Target, antibiotic biosynthesis monooxygenase: MISIGLYYDVIPGKEKEFEEVFNAVRSSLEGSKGFVSAILYRRVDKPNSYLIYSEWESLEDFKEFTRSRPFRDVTSNGRKILERTPYNKVYQLLNASDEG

Starting design, an 88-residue minibinder: SEETLSEAMKSLSPDWRVAIAYLLVSAYLRRNPGISEEELDKVGAKLVKKAIGKDREALEKVKEWYKKNAKEFRLTDKFLKLLEKEMN

This is the structural model for those sequences.
């Protein structure tokens, strides 16, 4: 399992549109193979700054999704409401305290 | 859920609805890699209908998208006929 953080700075005044798009995208992916979950977070101290924290069964599943035409169409429309190019971070669970 | 998706889509532009329609089809195909062309056309029409509802501007954009991209998504001309039936 892999965790992905997607970071977005939304143009002030476009926050509702961004949040509605997130809800639609998450709903479209629920139950999809490789997709586990996605949660939207907003910075308290910079309320136009968002993080989408998602979990995928594998990094390959996430990469396949990001290379797909539907994802590119969503991000192309999304550029119209963002202050800057979004960025991502890949998180990997460290099982140092976990017993197998 | 179907209700959650319908609610979210009400306020979105035709461009957003179309983009999410294709996301739905892509996600379904990833879940069902062995799906037949015939079944994919049927399910695809239902999924796209969920995203675009009865929005005729979005329907026209789906037709434009189809002309450019149908092979990538393994959709045939039957998909469009089924989609139009779903919207009536």

The site is mostly helical. Target V21, A24, V25, F65, P70 and V74 form a nonpolar surface, bordered by polar residues such as E17, E20, D61, R69, D73 and N77. The binder lays helix 2 across this surface, with helices 1 and 4 touching its edges. All structures and binding effects described here are computed, and none is an experimental measurement.

## Step 1: L24A/S26H

Both substitutions sit in binder helix 2, where L24 rests on target S28 and S26 on target P70. The predicted effect is positive, and the pair is carried forward. H26 reaches target S68 as well as P70, while binder A24 only grazes S28. Better coverage around P70 or less crowding at S28 could explain the gain, but this step cannot separate them.

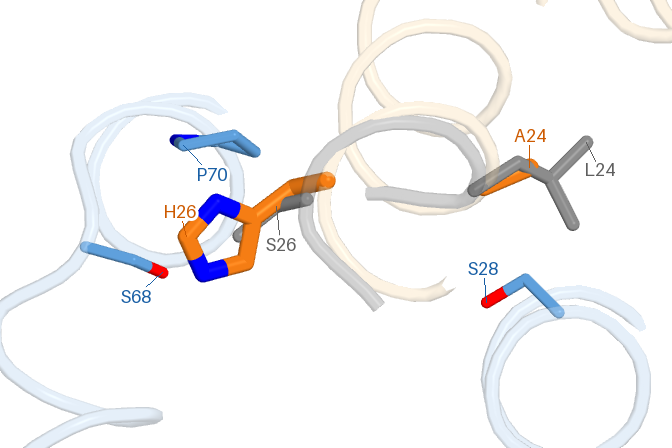
Binder L24A and S26H beside target S28, S68 and P70, with old side chains gray, new ones orange and target residues blue. Only one of the repeated predictions is pictured each time, with dashes for its possible hydrogen bonds; the text counts only contacts that most of the models share.

## Step 2: W16I

Binder W16, early in helix 2, hydrogen-bonds to target E17 and lies against V21, V74, N77 and G78. With isoleucine, predicted binding is weaker than for the best design so far. I16 keeps only target N77, and binder R30 loses its bonds to target K33 and D61. A short, branched side chain probably cannot span the surface that the indole ring covers.

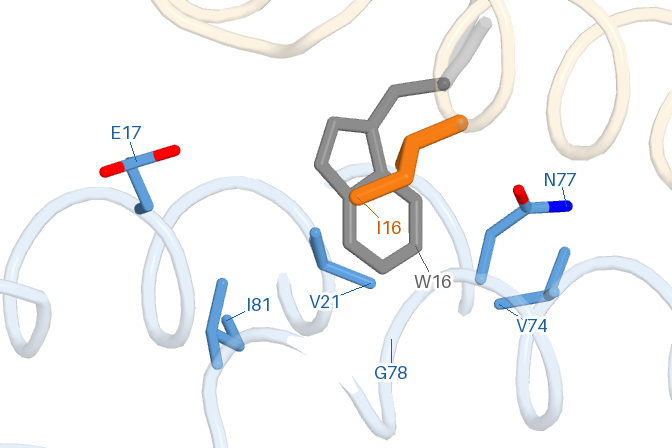
Binder W16I among target E17, V21, V74, N77, G78 and I81.

## Step 3: W16F/H26A

Phenylalanine replaces the binder tryptophan that bonds to target E17, and alanine replaces the histidine on target S68 and P70. The variant underperforms in silico. F16 touches target V21, N77, G78 and I81 but has no donor for E17, and A26 hardly reaches P70. The hydrogen bond from binder S11 to target E20 also goes. Either substitution could be responsible.

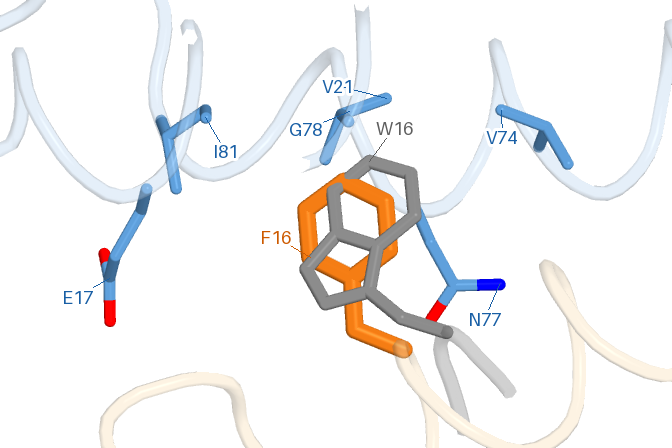
Binder W16F among target E17, V21, V74, N77, G78 and I81.

## Step 4: L23Y

Binder L23, midway along helix 2, sits among target V25, F65, P70 and F71. Tyrosine has a strongly negative predicted effect. The variant cannot be placed reliably on the target, so its contacts are unknown. A plausible reading is that this nonpolar pocket accommodates neither the larger ring nor a buried hydroxyl well.

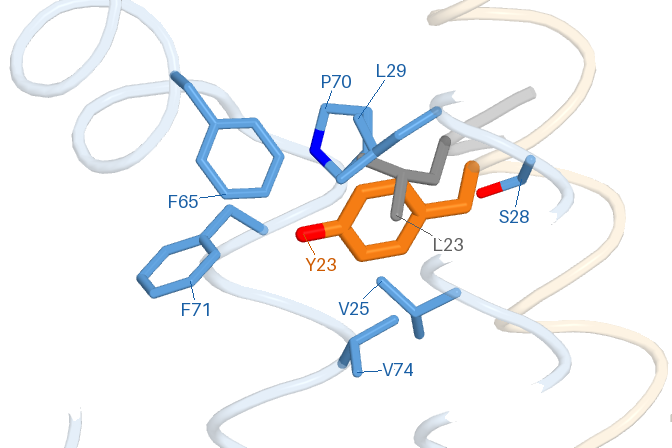
Binder L23Y with target V25, F65, P70, F71 and their neighbours.

## Step 5: L23F

The same binder leucine, held between target V25, F65, P70 and F71, becomes phenylalanine. Predicted binding is weaker. F23 retains those partners and adds target S28, L29 and V74, but binder I20 leaves target V25 and binder R30 loses its salt bridge to D61. The ring may fit only by shifting the rest of the helix, so touching more residues need not mean fitting better.

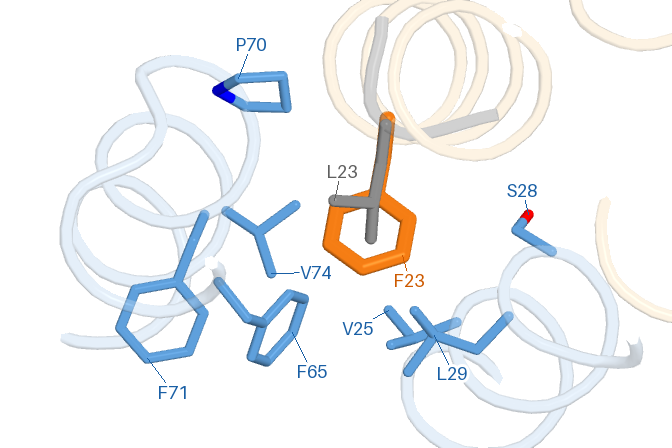
Binder L23F with target V25, S28, L29, F65, P70, F71 and V74.

## Step 6: L23D

Aspartate takes the place of binder L23 against target V25, F65, P70 and F71. This variant underperforms by a wide margin in silico and has no dependable bound arrangement. The likely cost is stripping water from a carboxylate in a pocket that offers no compensating charge.

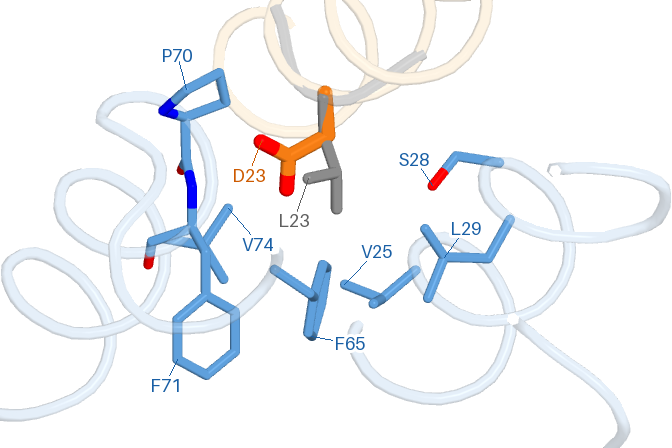
Binder L23D, laid onto the earlier design's pose, near target V25, F65, P70 and F71.

## Step 7: W65I

Binder W65 lies in helix 4 and makes no lasting contact with the target. Isoleucine gives stronger predicted binding and joins the best design so far. I65 has no stable target contact either, so the effect appears indirect. Binder N69 now leans on target R69, binder E72 hydrogen-bonds to the R69 backbone, and binder A27 meets target L29. Removing the bulky ring may let helix 4 settle more favorably.

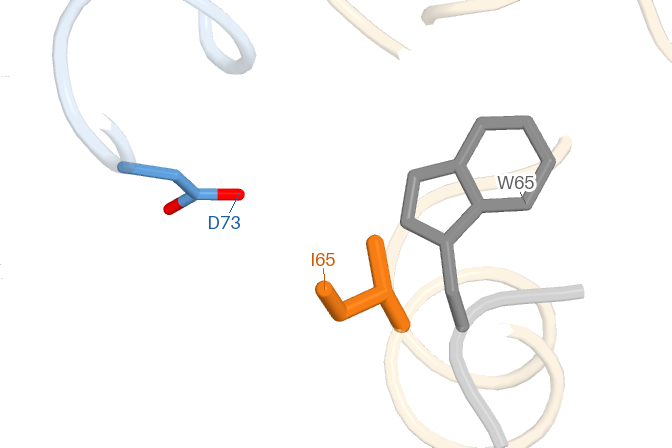
Binder W65I with target D73.

## Step 8: A19P

Binder A19, in the early part of helix 2, touches target V74. Proline outperforms it in silico and is kept. P19 contacts both D73 and V74 of the target. Nearby, binder L12 gains target V21, W16 reaches target I81, and D15 forms a backbone hydrogen bond with target N77. Proline often disrupts helices, but near a helix's start it can be tolerated, and here its rigid ring may favor a shape that suits the site.

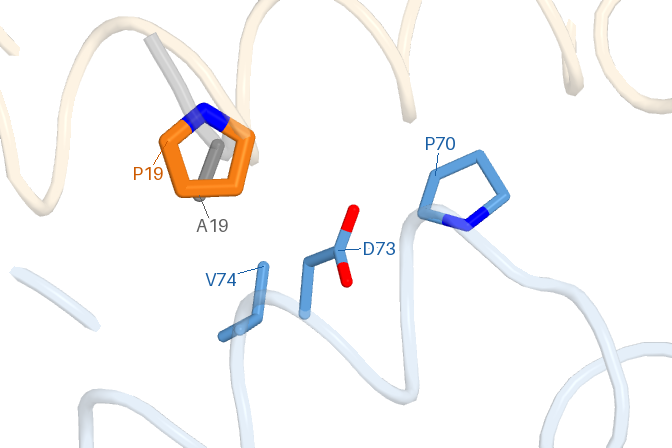
Binder A19P beside target P70, D73 and V74.

## Step 9: Y22F

This substitution removes the hydroxyl from binder Y22, a helix 2 residue lying against target P70. Predicted binding is essentially unchanged, and tyrosine stays. F22 makes the same contact, which suggests that the hydroxyl contributes little.

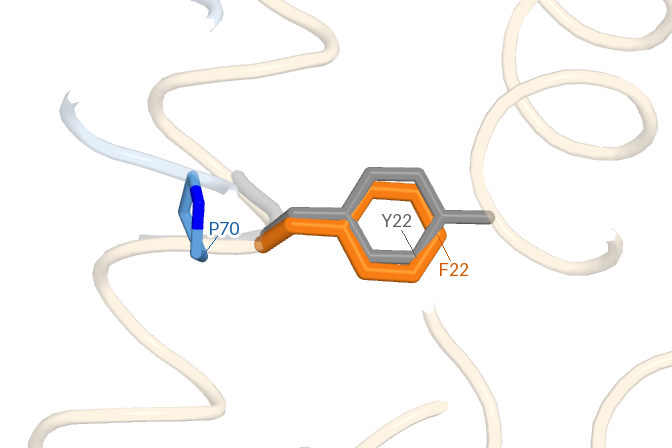
Binder Y22F beside target P70.

## Step 10: W16F

Phenylalanine now comes alone, replacing a binder W16 that bonds to target E17 and covers V21, V74, N77, G78 and I81. The predicted effect is negative. F16 touches target E17, V21, N77 and G78, but gives up the hydrogen bond along with V74 and I81. An aromatic ring is apparently not enough, and the indole's size and NH group may both matter.

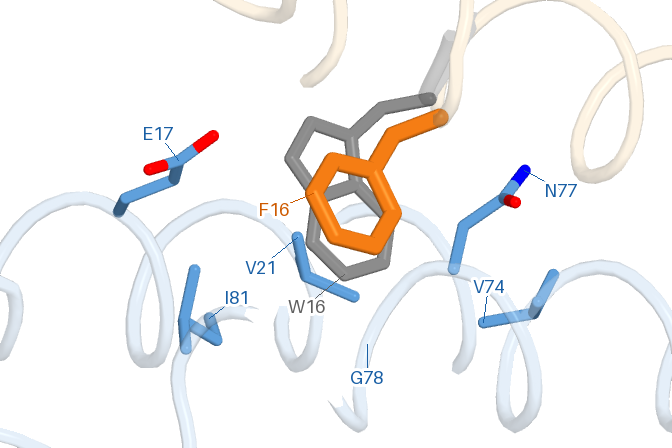
Binder W16F with target E17, V21, V74, N77, G78 and I81.

## Step 11: R30E

Binder R30, late in helix 2, forms salt bridges with target D61 and E64 while sitting close to the like charge of target K33. Reversing its charge makes predicted binding weaker. E30 rests on K33 and the bridges are gone. Placing a carboxylate near the target's acidic pair probably costs more than is gained by easing repulsion with the lysine.

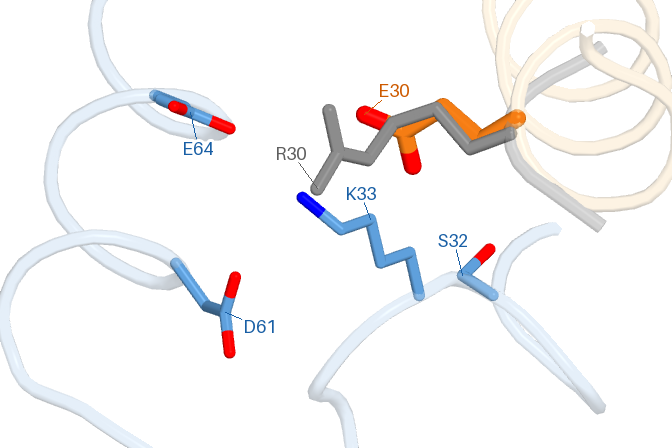
Binder R30E near target S32, K33, D61 and E64.

## Step 12: P19T

Threonine replaces binder P19, which contacts target D73 and V74. The variant underperforms the best design so far in silico. T19 retains only V74, binder D15 loses its links to target N77 and K80, and W16 slips off target I81. Several of these contacts arrived with proline, supporting the idea that it positions the start of helix 2.

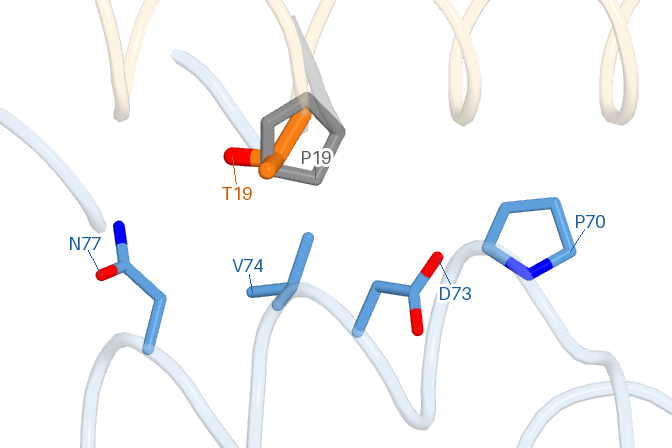
Binder P19T beside target P70, D73, V74 and N77.

## Step 13: M9Q

In helix 1, binder M9 only brushes target A24. Glutamine has a negative predicted effect. Q9 sits more firmly on that alanine, but binder L5 and A8 both lose it, and L5 also leaves target S28. Methionine may help hold helix 1 in position, a job that a polar amide would do less well.

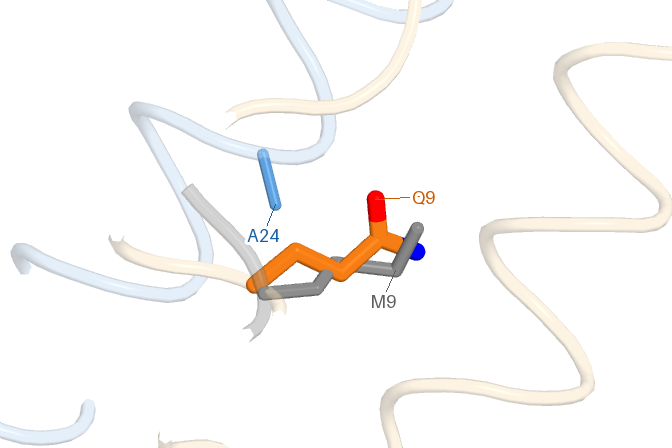
Binder M9Q beside target A24.

## Step 14: D15S/L23F

Binder D15 has a backbone hydrogen bond with target N77 and a salt bridge to K80, while L23 occupies the pocket of target V25, F65, P70 and F71. With both changed, predicted binding is much weaker. S15 trades the salt bridge for further hydrogen bonding to N77, and F23 again spreads onto target S28, L29 and V74. Binder L5 loses target A24 and S28, and S11 loses target E20. Phenylalanine is the likelier cause given step 5, although serine may add to the loss.

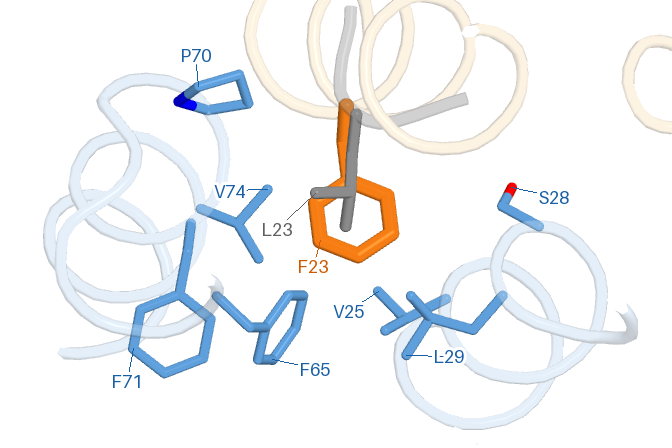
Binder L23F among target V25, S28, L29, F65, P70, F71 and V74.

## Step 15: W16L

Leucine replaces binder W16, which spans target E17, V21, V74, N77, G78 and I81. The predicted effect is strongly negative. Like isoleucine before it, L16 holds on to N77 alone. Hydrophobic character seems insufficient without the reach to bridge the target helices on either side.

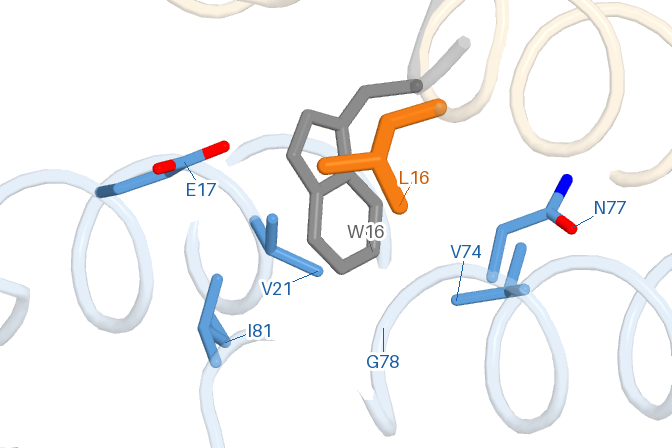
Binder W16L among target E17, V21, V74, N77, G78 and I81.

## Step 16: L12E/D15E

Binder L12, in the loop before helix 2, lies on target E20 and V21, and binder D15 engages target N77 and K80. The double glutamate variant underperforms heavily in silico, and no trustworthy complex emerges. D15E preserves charge, whereas L12E would put an acid beside target E20 and nonpolar V21. That makes L12E the more suspect substitution, though neither is tested alone.

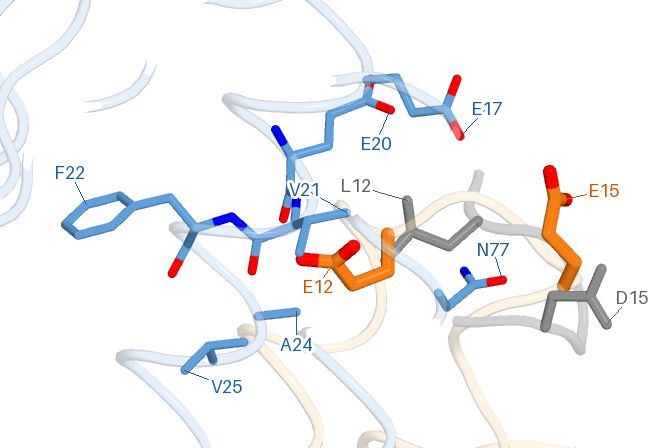
Binder L12E/D15E, laid onto the earlier design's pose, near target E17, E20, V21 and N77.

## Step 17: H26L

Binder H26 contacts target S68 and P70. Leucine performs about equally in silico, so histidine remains. L26 keeps P70 alone, suggesting that the imidazole is not essential. Binder R30 also loses its salt bridges to target D61 and E64 with no net penalty, so the result in step 11 may owe more to added repulsion than to lost bridges.

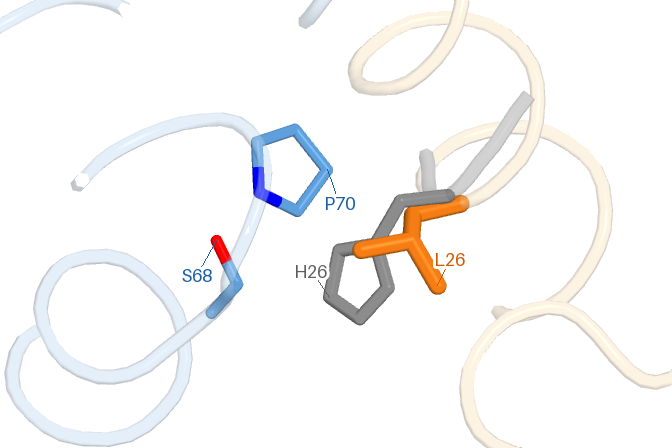
Binder H26L beside target S68 and P70.

## Step 18: I65K

Binder I65 in helix 4 is at this point just within reach of target D73. The predicted effect of lysine is neutral, and isoleucine is retained. K65 forms a salt bridge with D73, but the bridge from binder E72 to target R69 disappears, as does the packing of binder N69 on R69. These changes may cancel. Since lysine and isoleucine fare alike, the gain in step 7 probably comes from removing tryptophan.

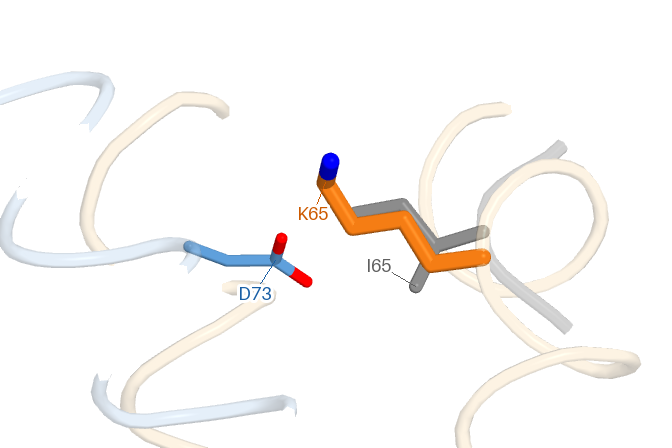
Binder I65K with target D73.

## Step 19: D15S/F73N

Binder D15 links to target N77 and K80, and F73 in binder helix 4 covers target R69 and P70. Predicted binding holds about level, and the pair is not adopted. S15 keeps the backbone hydrogen bond without the salt bridge, and binder N73 only skims P70. Binder E72 picks up target S68 and the R69 backbone, which may compensate. The tolerance of serine here points again to L23F as the main problem in step 14.

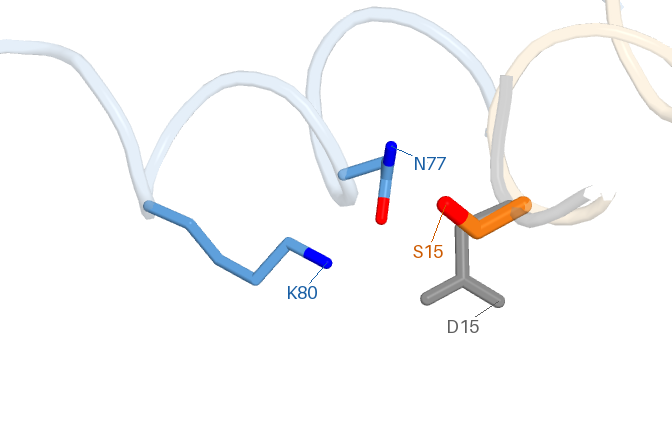
Binder D15S beside target N77 and K80.

## The final design and what the target wants

The best design overall: SEETLSEAMKSLSPDWRVPIAYLAVHAYLRRNPGISEEELDKVGAKLVKKAIGKDREALEKVKEIYKKNAKEFRLTDKFLKLLEKEMN

It carries A19P/L24A/S26H/W65I. Its predicted binding is much stronger than that of the starting design, and its interface is modelled with confidence.

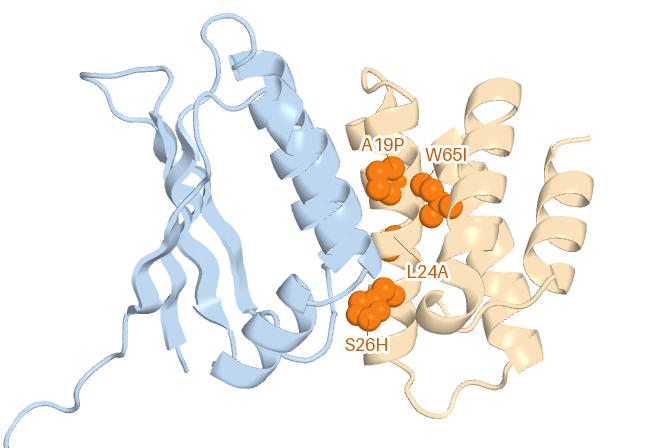
The whole final complex, with the target pale blue, the binder pale orange and side chains that differ from the start as orange spheres.

The predictions favor a binder anchored by positions 16 and 23 of helix 2. Position 16 does best as tryptophan, donating a hydrogen bond to target E17 and covering the surface from V21 across to V74, G78 and I81. Phenylalanine, isoleucine and leucine all fall short there. Position 23 does best as leucine in the pocket of target V25, F65, P70 and F71, where phenylalanine is disfavored and tyrosine and aspartate far more so.

Around these anchors, the models prefer proline at binder position 19 against target D73 and V74, methionine over glutamine at 9, and arginine over glutamate at 30. Alanine at 24 and histidine at 26 are favored as a pair, with leucine an equal option at 26. Position 65 takes isoleucine or lysine in preference to tryptophan, and Y22F and D15S/F73N show where the binder has latitude.

The predictions argue against shrinking binder position 16, adding bulk or charge at 23, and pointing an acid toward target D61 and E64. Keeping binder L12 nonpolar beside target E20 and V21 also looks prudent, although that rests on a paired substitution.